Side-chain substitutions in a minibinder for a class I SAM-dependent methyltransferase

The binder covered a largely helical surface of its target, a class I SAM-dependent methyltransferase. There, aromatic, methionine and leucine side chains lay among arginines and acidic residues. The binder was a 63-residue pair of helices joined by a short loop.

Target sequence: MDFERTFDNAAAAYDRARPEYPDELYRDLLRYRSMDERSRALEIGVGTGKASAPILATGCSLIGIEPGETLAAMAREKLGRHNNFSLLVQTLQESDFPPESFDLIYAATAFHWIPEEYGYPKVYELLRHGGVFARFAYHAAQDSSRPRLAEEIQELYDRLMPRTGKAKGFGEADAQALAQTALRYGFADAEYHLYRFPRDFTAEGYMLLLSTYPDHMNLEAENRERLFRGIYDAIERHGGVITVNYIVDLELARKE

Starting binder sequence: SLEEAKDNFFKQFENFLDRFKEEYPKIKGSKELEEFLKKKDKELDKLLKDYQKEKKEIKEKER

Co-folded model of the target and the binder:
């Protein structure tokens, strides 16, 4: 929990290279649960506010929680002109909201930091009857359209940044499993949606993207340089562009 | 040359990352941290723009 406040703050501050969530996601969310000036929403893990403005545009009141002081300050500066927005520097665990306070609770690339056995019951408690929990996140699916580039990059990771287990792509089965998880905690009417969009990066742009990841920044400096330079050179040998296939998943569940 | 420009870019880029990693934990207060991040963002933008311009110019000469 406290590690959310340490290194991830620096990585999130550099998330300007990461895309916005698709407009279609917000349309699907708001079709599932309409929001207006009488509605109340909680955003868990506001970050720099990428997912806040579309919800604020409904006119609802939005309370954000963000444990990182830096991210919270950036979000306040970006969003503070909105009379219907307020932000608390805290984790979900540190919160003291009354039960049944919210019509919508959502988390954008944040809920995976929260233990399932705590997060789902807590969200359920805080939702009004008829309220909705939405979780969504980016997943970078490696594009196999350049298989030799992918092989060269994987070899560098295997050597310089080994991980337990294989990298696993995110797919429909994963989104379905996440949606079903909510049912075990008393939610109903579960849905999931997937949105796919490719994004091209230059070698330099991809270095910037990688530098926003805490695990890359935690590498010993010599190994980090070897990894970054090796990936840069691989991209340049394969035409100077790498395509990242982003998948965004949206899981929705209702408290009846 | 293109290789010399690339080596200089990586030297500057790694120095930027190392300074960020060293300096970031020392920043106290949200105002000071906001100013720090704005400064670092400008430094990074300049680093990338300067290299991209140099790289393009070198490639045009080599054609």
């Amino acid at each position: 929990m406290d590690f959310e406040r340490t290194f991830d703050n620096a990585a999130a501050a550099y998330d300007r290279a990461r895309p916005e969530y698709p407009d279609e996601l917000y349309r699907d969310l708001l079709r599932y649960r309409s929001m207006d000036e009488r509605s109340r929403a909680l955003e868990i893990g506001v970050g720099t506010g990428k997912a806040s403005a579309p919800i604020l545009a409904t006119g609802c009141s939005l309370i954000g929680i963000e444990p990182g002081e830096t991210l919270a300050a950036m979000a306040r500066e970006k969003l503070g002109r909105h009379n219907n927005f307020s932000l608390l520097v805290q984790t979900l665990q540190e919160s003291d909201f009354p039960p049944e306070s919210f019509d919508l609770i959502y988390a954008a690339t944040a809920f995976h930091w929260i233990p399932e056995e705590y997060g789902y019951p807590k969200v359920y408690e805080l939702l009004r009857h008829g309220g909705v929990f939405a979780r969504f996140a980016y997943h970078a699916a490696q594009d196999s359209s350049r298989p030799r580039l992918a092989e060269e990059i994987q070899e560098l990771y295997d050597r310089l940044m080994p991980r337990t287990g294989k990298a696993k792509g995110f797919g429909e089965a994963d989104a379905q499993a996440l949606a079903q998880t909510a049912l075990r905690y008393g939610f109903a009417d579960a849905e999931y949606h997937l949105y796919r969009f490719p994004r091209d990066f230059t070698a330099e742009g991809y270095m910037l993207l990688l530098s926003t990841y805490p695990d890359h920044m935690n590498l010993e400096a010599e190994n980090r340089e070897r990894l970054f330079r090796g990936i840069y050179d691989a991209i340049e040998r394969h035409g100077g562009v790498i395509t990242v296939n982003y998948i965004v998943d949206l899981e929705l569940a209702r408290k009846e | 040359s293109l290789e010399e420009a690339k080596d200089n870019f990586f030297k500057q880029f790694e120095n930027f990352l190392d300074r960020f990693k060293e300096e970031y934990p020392k920043i106290k207060g949200s105002k000071e941290l906001e100013e720090f991040l704005k400064k670092k963002d400008k430094e990074l933008d300049k680093l990338l723009k300067d290299y991209q311009k140099e790289k393009k110019e070198i490639k045009e000469k080599e054609r």

All structures and binding effects described here were predicted by computation, and none was measured. Each trial made one substitution in the best design so far, and only substitutions that improved on it were carried forward.

Trial 1. D to L at position 7 replaced a first-helix aspartate that formed a salt bridge with target R229. Placed in the starting design, it shifted predicted binding unfavorably and was dropped. The variant could not be positioned reliably on the target. Leucine offers arginine neither a charge nor a hydrogen-bond acceptor, which probably explained the loss.

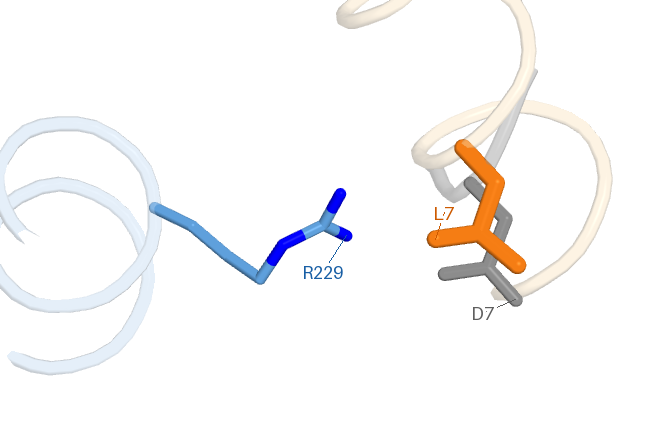
D to L at binder position 7 beside target R229, with the old side chain gray, the new one orange and the target residue blue. Throughout, dashed lines are the polar contacts of just the one model drawn; the text follows the consensus of the predictions, so the two can differ.

Trial 2. L to N at position 17 replaced a first-helix leucine that lay against target M217 and R224. With the starting design as the baseline, it raised predicted affinity greatly and was carried forward. Asparagine touched only M217, and the binder shifted: its F10 reached target M207 and its F13 reached L208 and S211, while its F20 and L33 left A10 and T70, respectively. A compact polar residue may have let the helix seat its aromatic rings better.

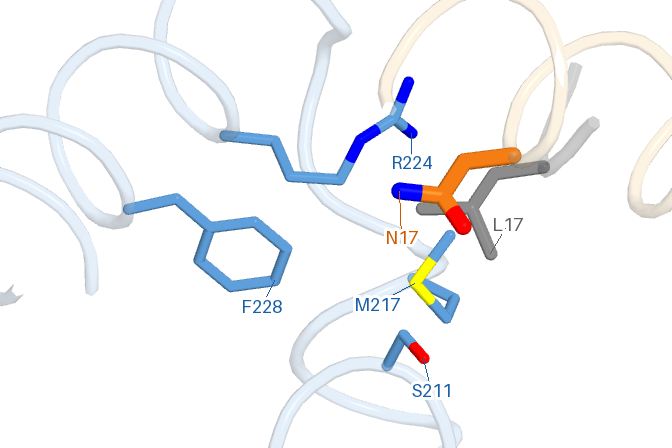
L to N at binder position 17, with target S211, M217, R224 and F228.

Trial 3. N to V at position 17 exchanged that asparagine, resting on target M217, for a branched nonpolar residue. The variant was expected to bind much more weakly than the best design so far, so N17 stayed. Valine leaned on R224 instead, and the binder lost both the backbone hydrogen bond from I27 to target N9 and the salt bridge from E34 to target R16. Like leucine, valine may have held the binder in a poorer position.

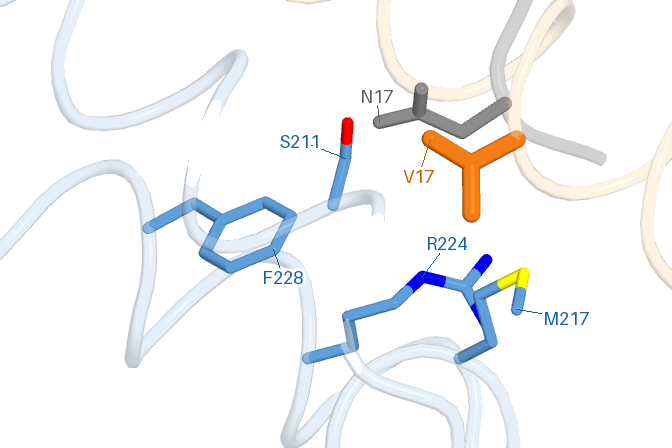
N to V at binder position 17, with target S211, M217, R224 and F228.

Trial 4. F to Y at position 10 added a hydroxyl to a first-helix ring nestled among target M207, F228, R229 and Y232. The substitution sharply weakened modelled binding and was dropped. No dependable bound arrangement emerged. The site plausibly lacked either room for the hydroxyl or a partner to repay its removal from water.

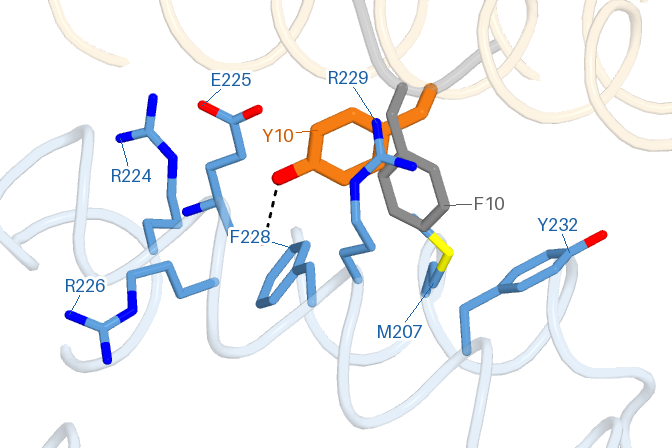
F to Y at binder position 10, with target residues including M207, F228, R229 and Y232.

Trial 5. S to L at position 30 enlarged a serine that touched target A73 and M74 from the start of the second helix. Judged against the best design so far, it conferred diminished binding in the prediction, and serine stayed. Leucine reached the same two residues, while binder E34 lost its packing against target R16. The extra bulk may have nudged the helix without finding new partners.

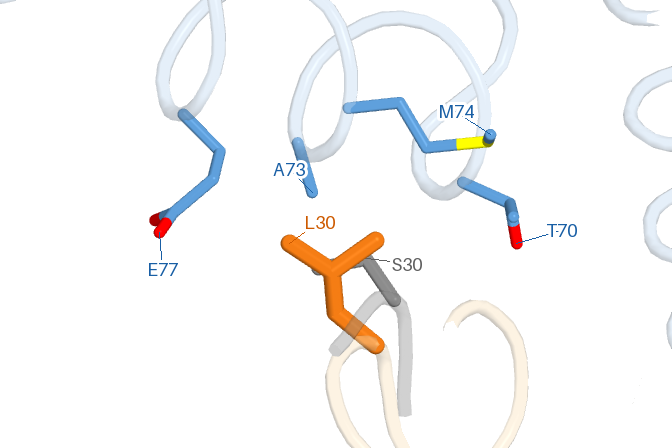
S to L at binder position 30, with target T70, A73, M74 and E77.

Trial 6. Y to L at position 24 replaced a tyrosine, late in the first helix, that touched target A13 and made a backbone hydrogen bond to N9. Predicted binding went up, and the substitution was carried forward. Leucine kept the hydrogen bond and settled against target N9 and A10, while binder L33 gained contact with target M74. The smaller side chain probably fitted this stretch of short target residues more closely.

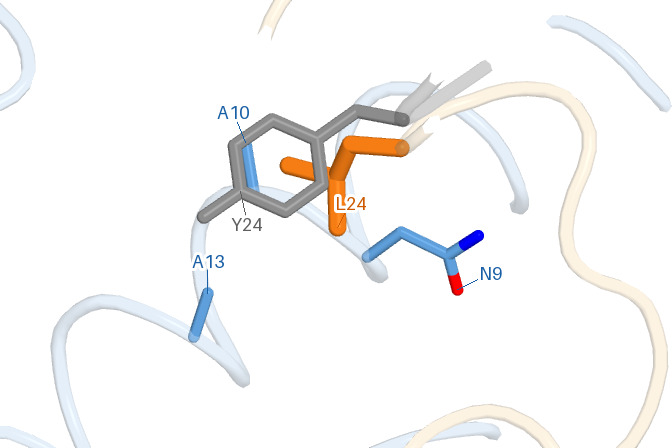
Y to L at binder position 24, with target N9, A10 and A13.

Trial 7. L to K at position 48 put a positive charge where a second-helix leucine touched target E204 and L208. Placed in the best design so far, it left computed binding about where it was and was not kept. Lysine retained only the L208 contact, presumably through its hydrocarbon stem, and formed no salt bridge with E204.

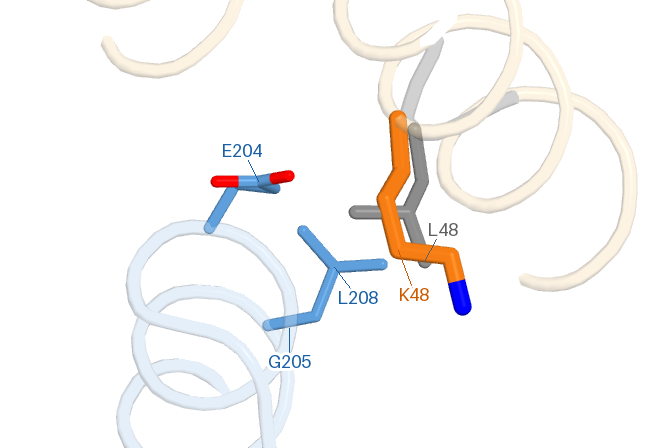
L to K at binder position 48, with target E204, G205 and L208.

Trial 8. F to A at position 10 removed the ring that contacted target M207, F228, R229 and Y232. With the best design so far as the baseline, it lowered predicted affinity steeply and was dropped. Alanine made no lasting contact, and the binder sat differently on the target. Together with the tyrosine result, this suggested that the unmodified phenyl ring was an anchor.

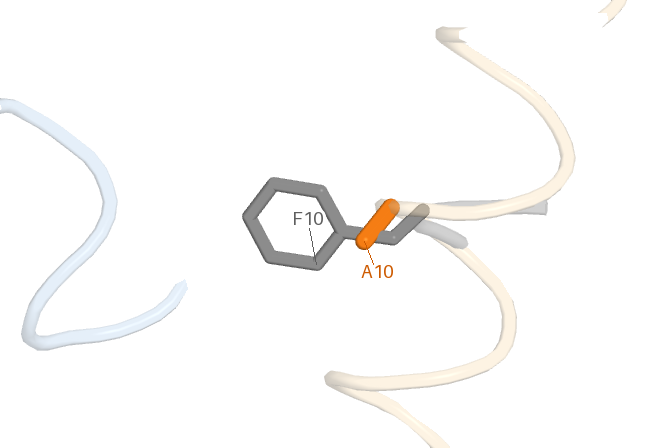
F to A at binder position 10, with the earlier binder superimposed on the variant's pose.

Trial 9. E to F at position 14 replaced a first-helix glutamate that formed a salt bridge with target R224 and touched E225. The variant was expected to bind more strongly than the best design so far, and it took that place. The ring lay against target R224, E225 and F228. Elsewhere, binder K28 met target R5, and binder K55 gained a hydrogen bond to Y232. Extending the aromatic cluster around F228 apparently outweighed the lost ion pair.

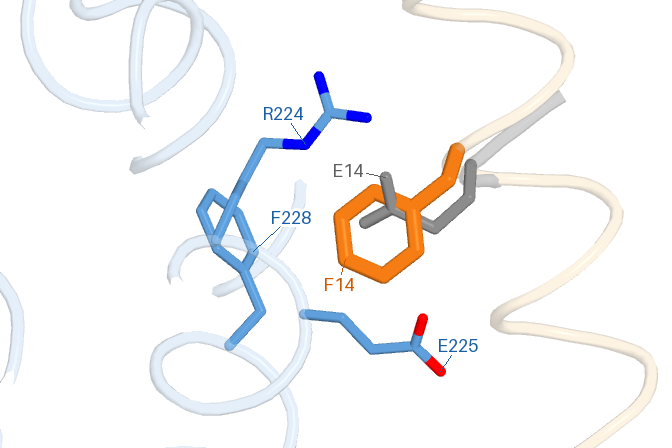
E to F at binder position 14, with target R224, E225 and F228.

Trial 10. L to M at position 33 altered a second-helix residue lying against target N9 and M74. The substitution left modelled binding essentially unchanged, and leucine stayed. Methionine kept both contacts, and binder L24 gained one with target A13. The two nonpolar side chains, similar in volume, seemed interchangeable here.

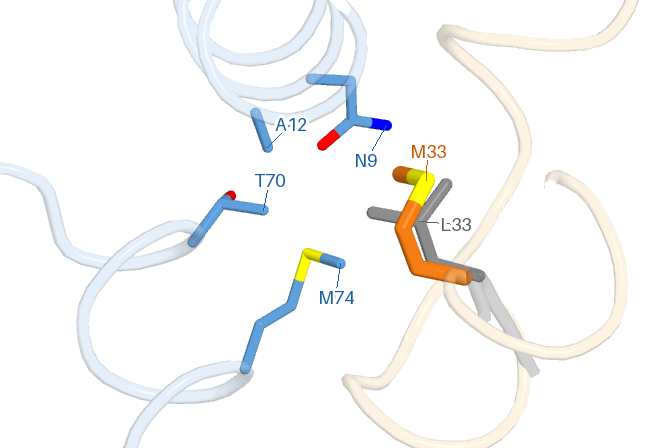
L to M at binder position 33, with target N9, A12, T70 and M74.

Trial 11. D to N at position 7 neutralized the aspartate paired with target R229. Judged against the best design so far, it conferred no appreciable change in predicted binding and was not adopted. Asparagine hydrogen-bonded to R229, while binder K28 lost its packing against target R5. Read alongside the leucine result, this implied that a polar partner for R229 sufficed, charged or not.

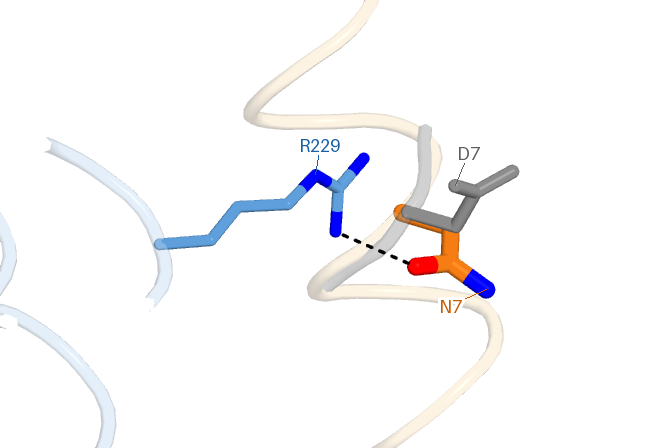
D to N at binder position 7, with target R229.

Trial 12. K to L at position 55 removed a second-helix lysine that formed salt bridges with target E204 and E236 and a hydrogen bond with Y232. Computed binding roughly stayed put, and lysine was retained. Leucine only grazed E204 and Y232, and binder Q52 lost its hydrogen bond to target T202. These polar links may have contributed little because water competed for the same groups.

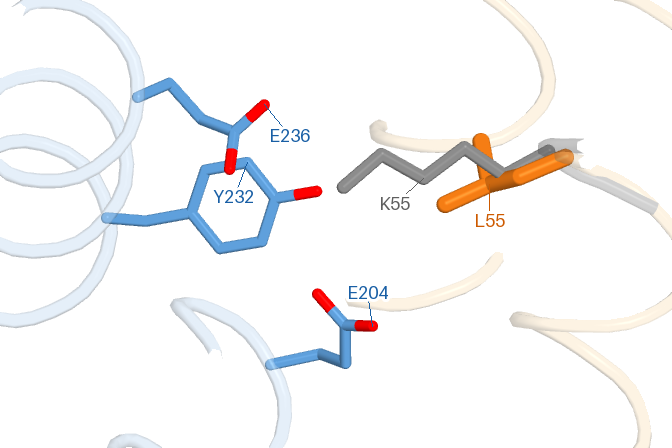
K to L at binder position 55, with target E204, Y232 and E236.

Trial 13. F to N at position 14 put a small amide in place of the ring lying on target R224, E225 and F228. In the best design so far, it shifted predicted binding unfavorably and was dropped. Asparagine scarcely reached E225, and the contacts that binder K28 and K55 had gained in trial 9 disappeared. With both polar residues trailing phenylalanine, broad nonpolar packing was the likely advantage here.

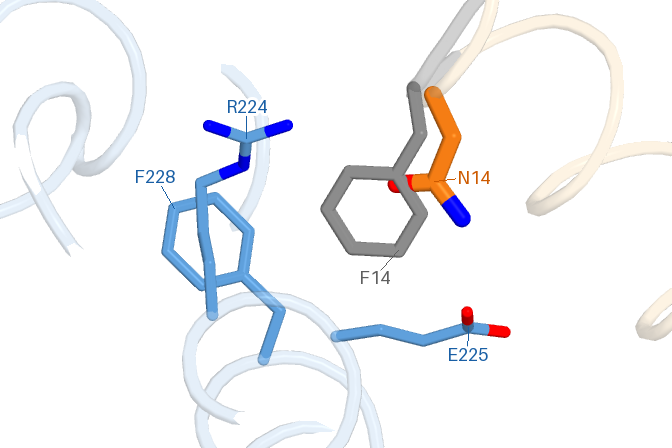
F to N at binder position 14, with target R224, E225 and F228.

Trial 14. L to Y at position 48 enlarged a leucine that by then touched target E204, G205 and L208. It kept predicted affinity near the baseline of the best design so far and was not adopted. Tyrosine preserved those contacts and added a hydrogen bond to target T202, while binder K55 lost its bond to Y232. The new bond evidently brought little net benefit.

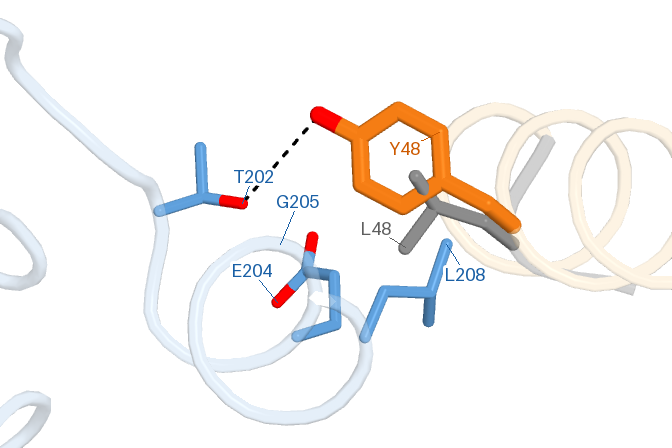
L to Y at binder position 48, with target T202, E204, G205 and L208.

Trial 15. K to D at position 28 reversed the charge of a loop lysine lying against the similarly positive target R5. The variant was expected to bind on par with the best design so far, and lysine stayed. Aspartate formed a salt bridge with R5, so the contacts alone did not explain the lack of improvement.

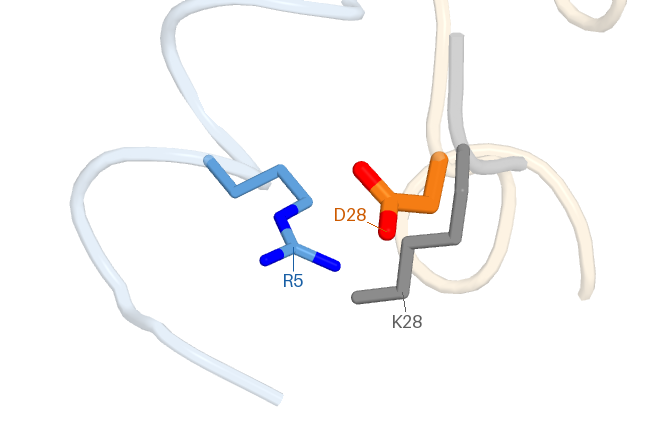
K to D at binder position 28, with target R5.

Trial 16. K to R at position 59 changed a lysine near the end of the second helix that by then only brushed target E236. The substitution left computed binding about the same and was not kept. Arginine formed a salt bridge with E236, but an ion pair at the rim of the interface was probably worth little.

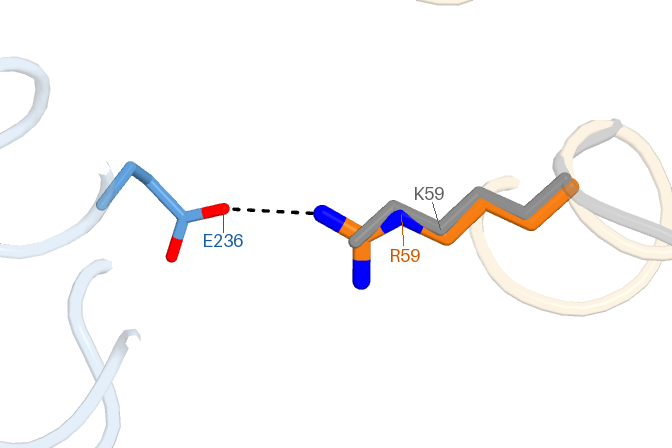
K to R at binder position 59, with target E236.

Trial 17. L to Y at position 33 introduced an aromatic ring where leucine touched target N9 and M74. Judged against the best design so far, it conferred diminished predicted binding and was dropped. Tyrosine kept N9 but traded M74 for T70. Binder P25 left target T6, I27 lost its backbone hydrogen bond to N9, and K28 moved away from R5. Unlike methionine, the rigid ring may have pried the binder's loop off the surface.

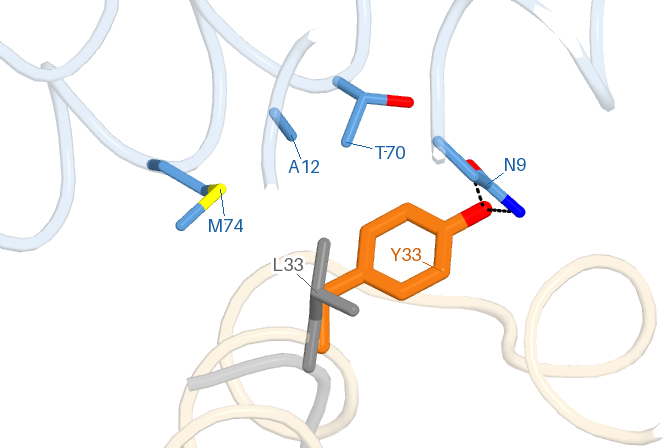
L to Y at binder position 33, with target N9, A12, T70 and M74.

Trial 18. L to E at position 48 put a negative charge where leucine contacted target E204, G205 and L208. Modelled binding held roughly steady, and leucine stayed. Glutamate touched only L208, while binder E34 gained contact with target M74 and binder K28 left R5. Every residue tried at position 48 reached L208, which may have been all that this site required.

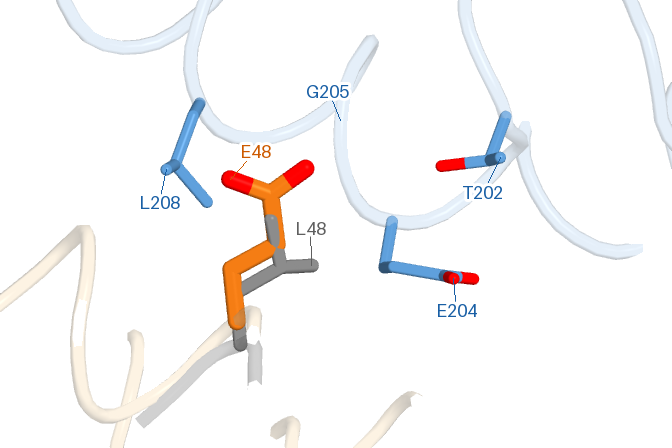
L to E at binder position 48, with target T202, E204, G205 and L208.

The best design overall carried L to N at position 17, Y to L at position 24 and E to F at position 14. It was predicted to bind far better than the starting design, with a confidently modelled interface.

Final binder sequence: SLEEAKDNFFKQFFNFNDRFKEELPKIKGSKELEEFLKKKDKELDKLLKDYQKEKKEIKEKER

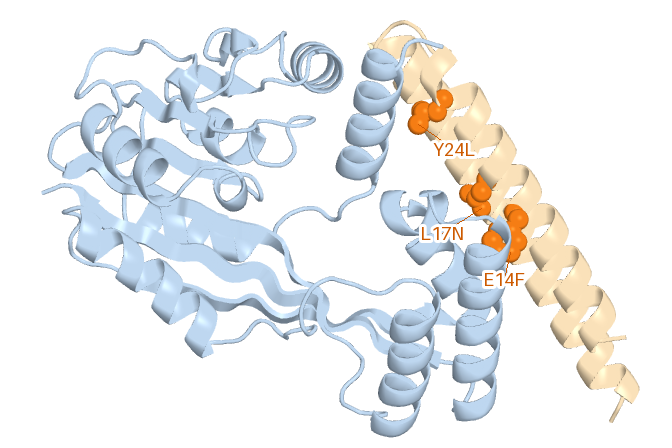
The whole final complex, with the target pale blue, the binder pale orange and the side chains that differ from the start as orange spheres.

The predictions favored a binder whose first helix laid phenylalanines on the target patch around M207, F228 and Y232. Binder F10 tolerated neither a hydroxyl nor loss of its ring, and F14 outperformed both polar alternatives. F13 shared the patch but was never varied. Position 17 strongly favored asparagine over leucine or valine, and position 7 favored a hydrogen-bond acceptor for target R229 over leucine.

Near the binder's loop, the predictions favored modest size: leucine at 24, serine at 30, and leucine or methionine at 33. The bulkier residue tried at each was best avoided. Positions 28, 48, 55 and 59 tolerated the substitutions made there, and adding or removing their salt bridges or hydrogen bonds made little predicted difference. In these models, the target rewarded well-fitted side chains more than additional charge pairs.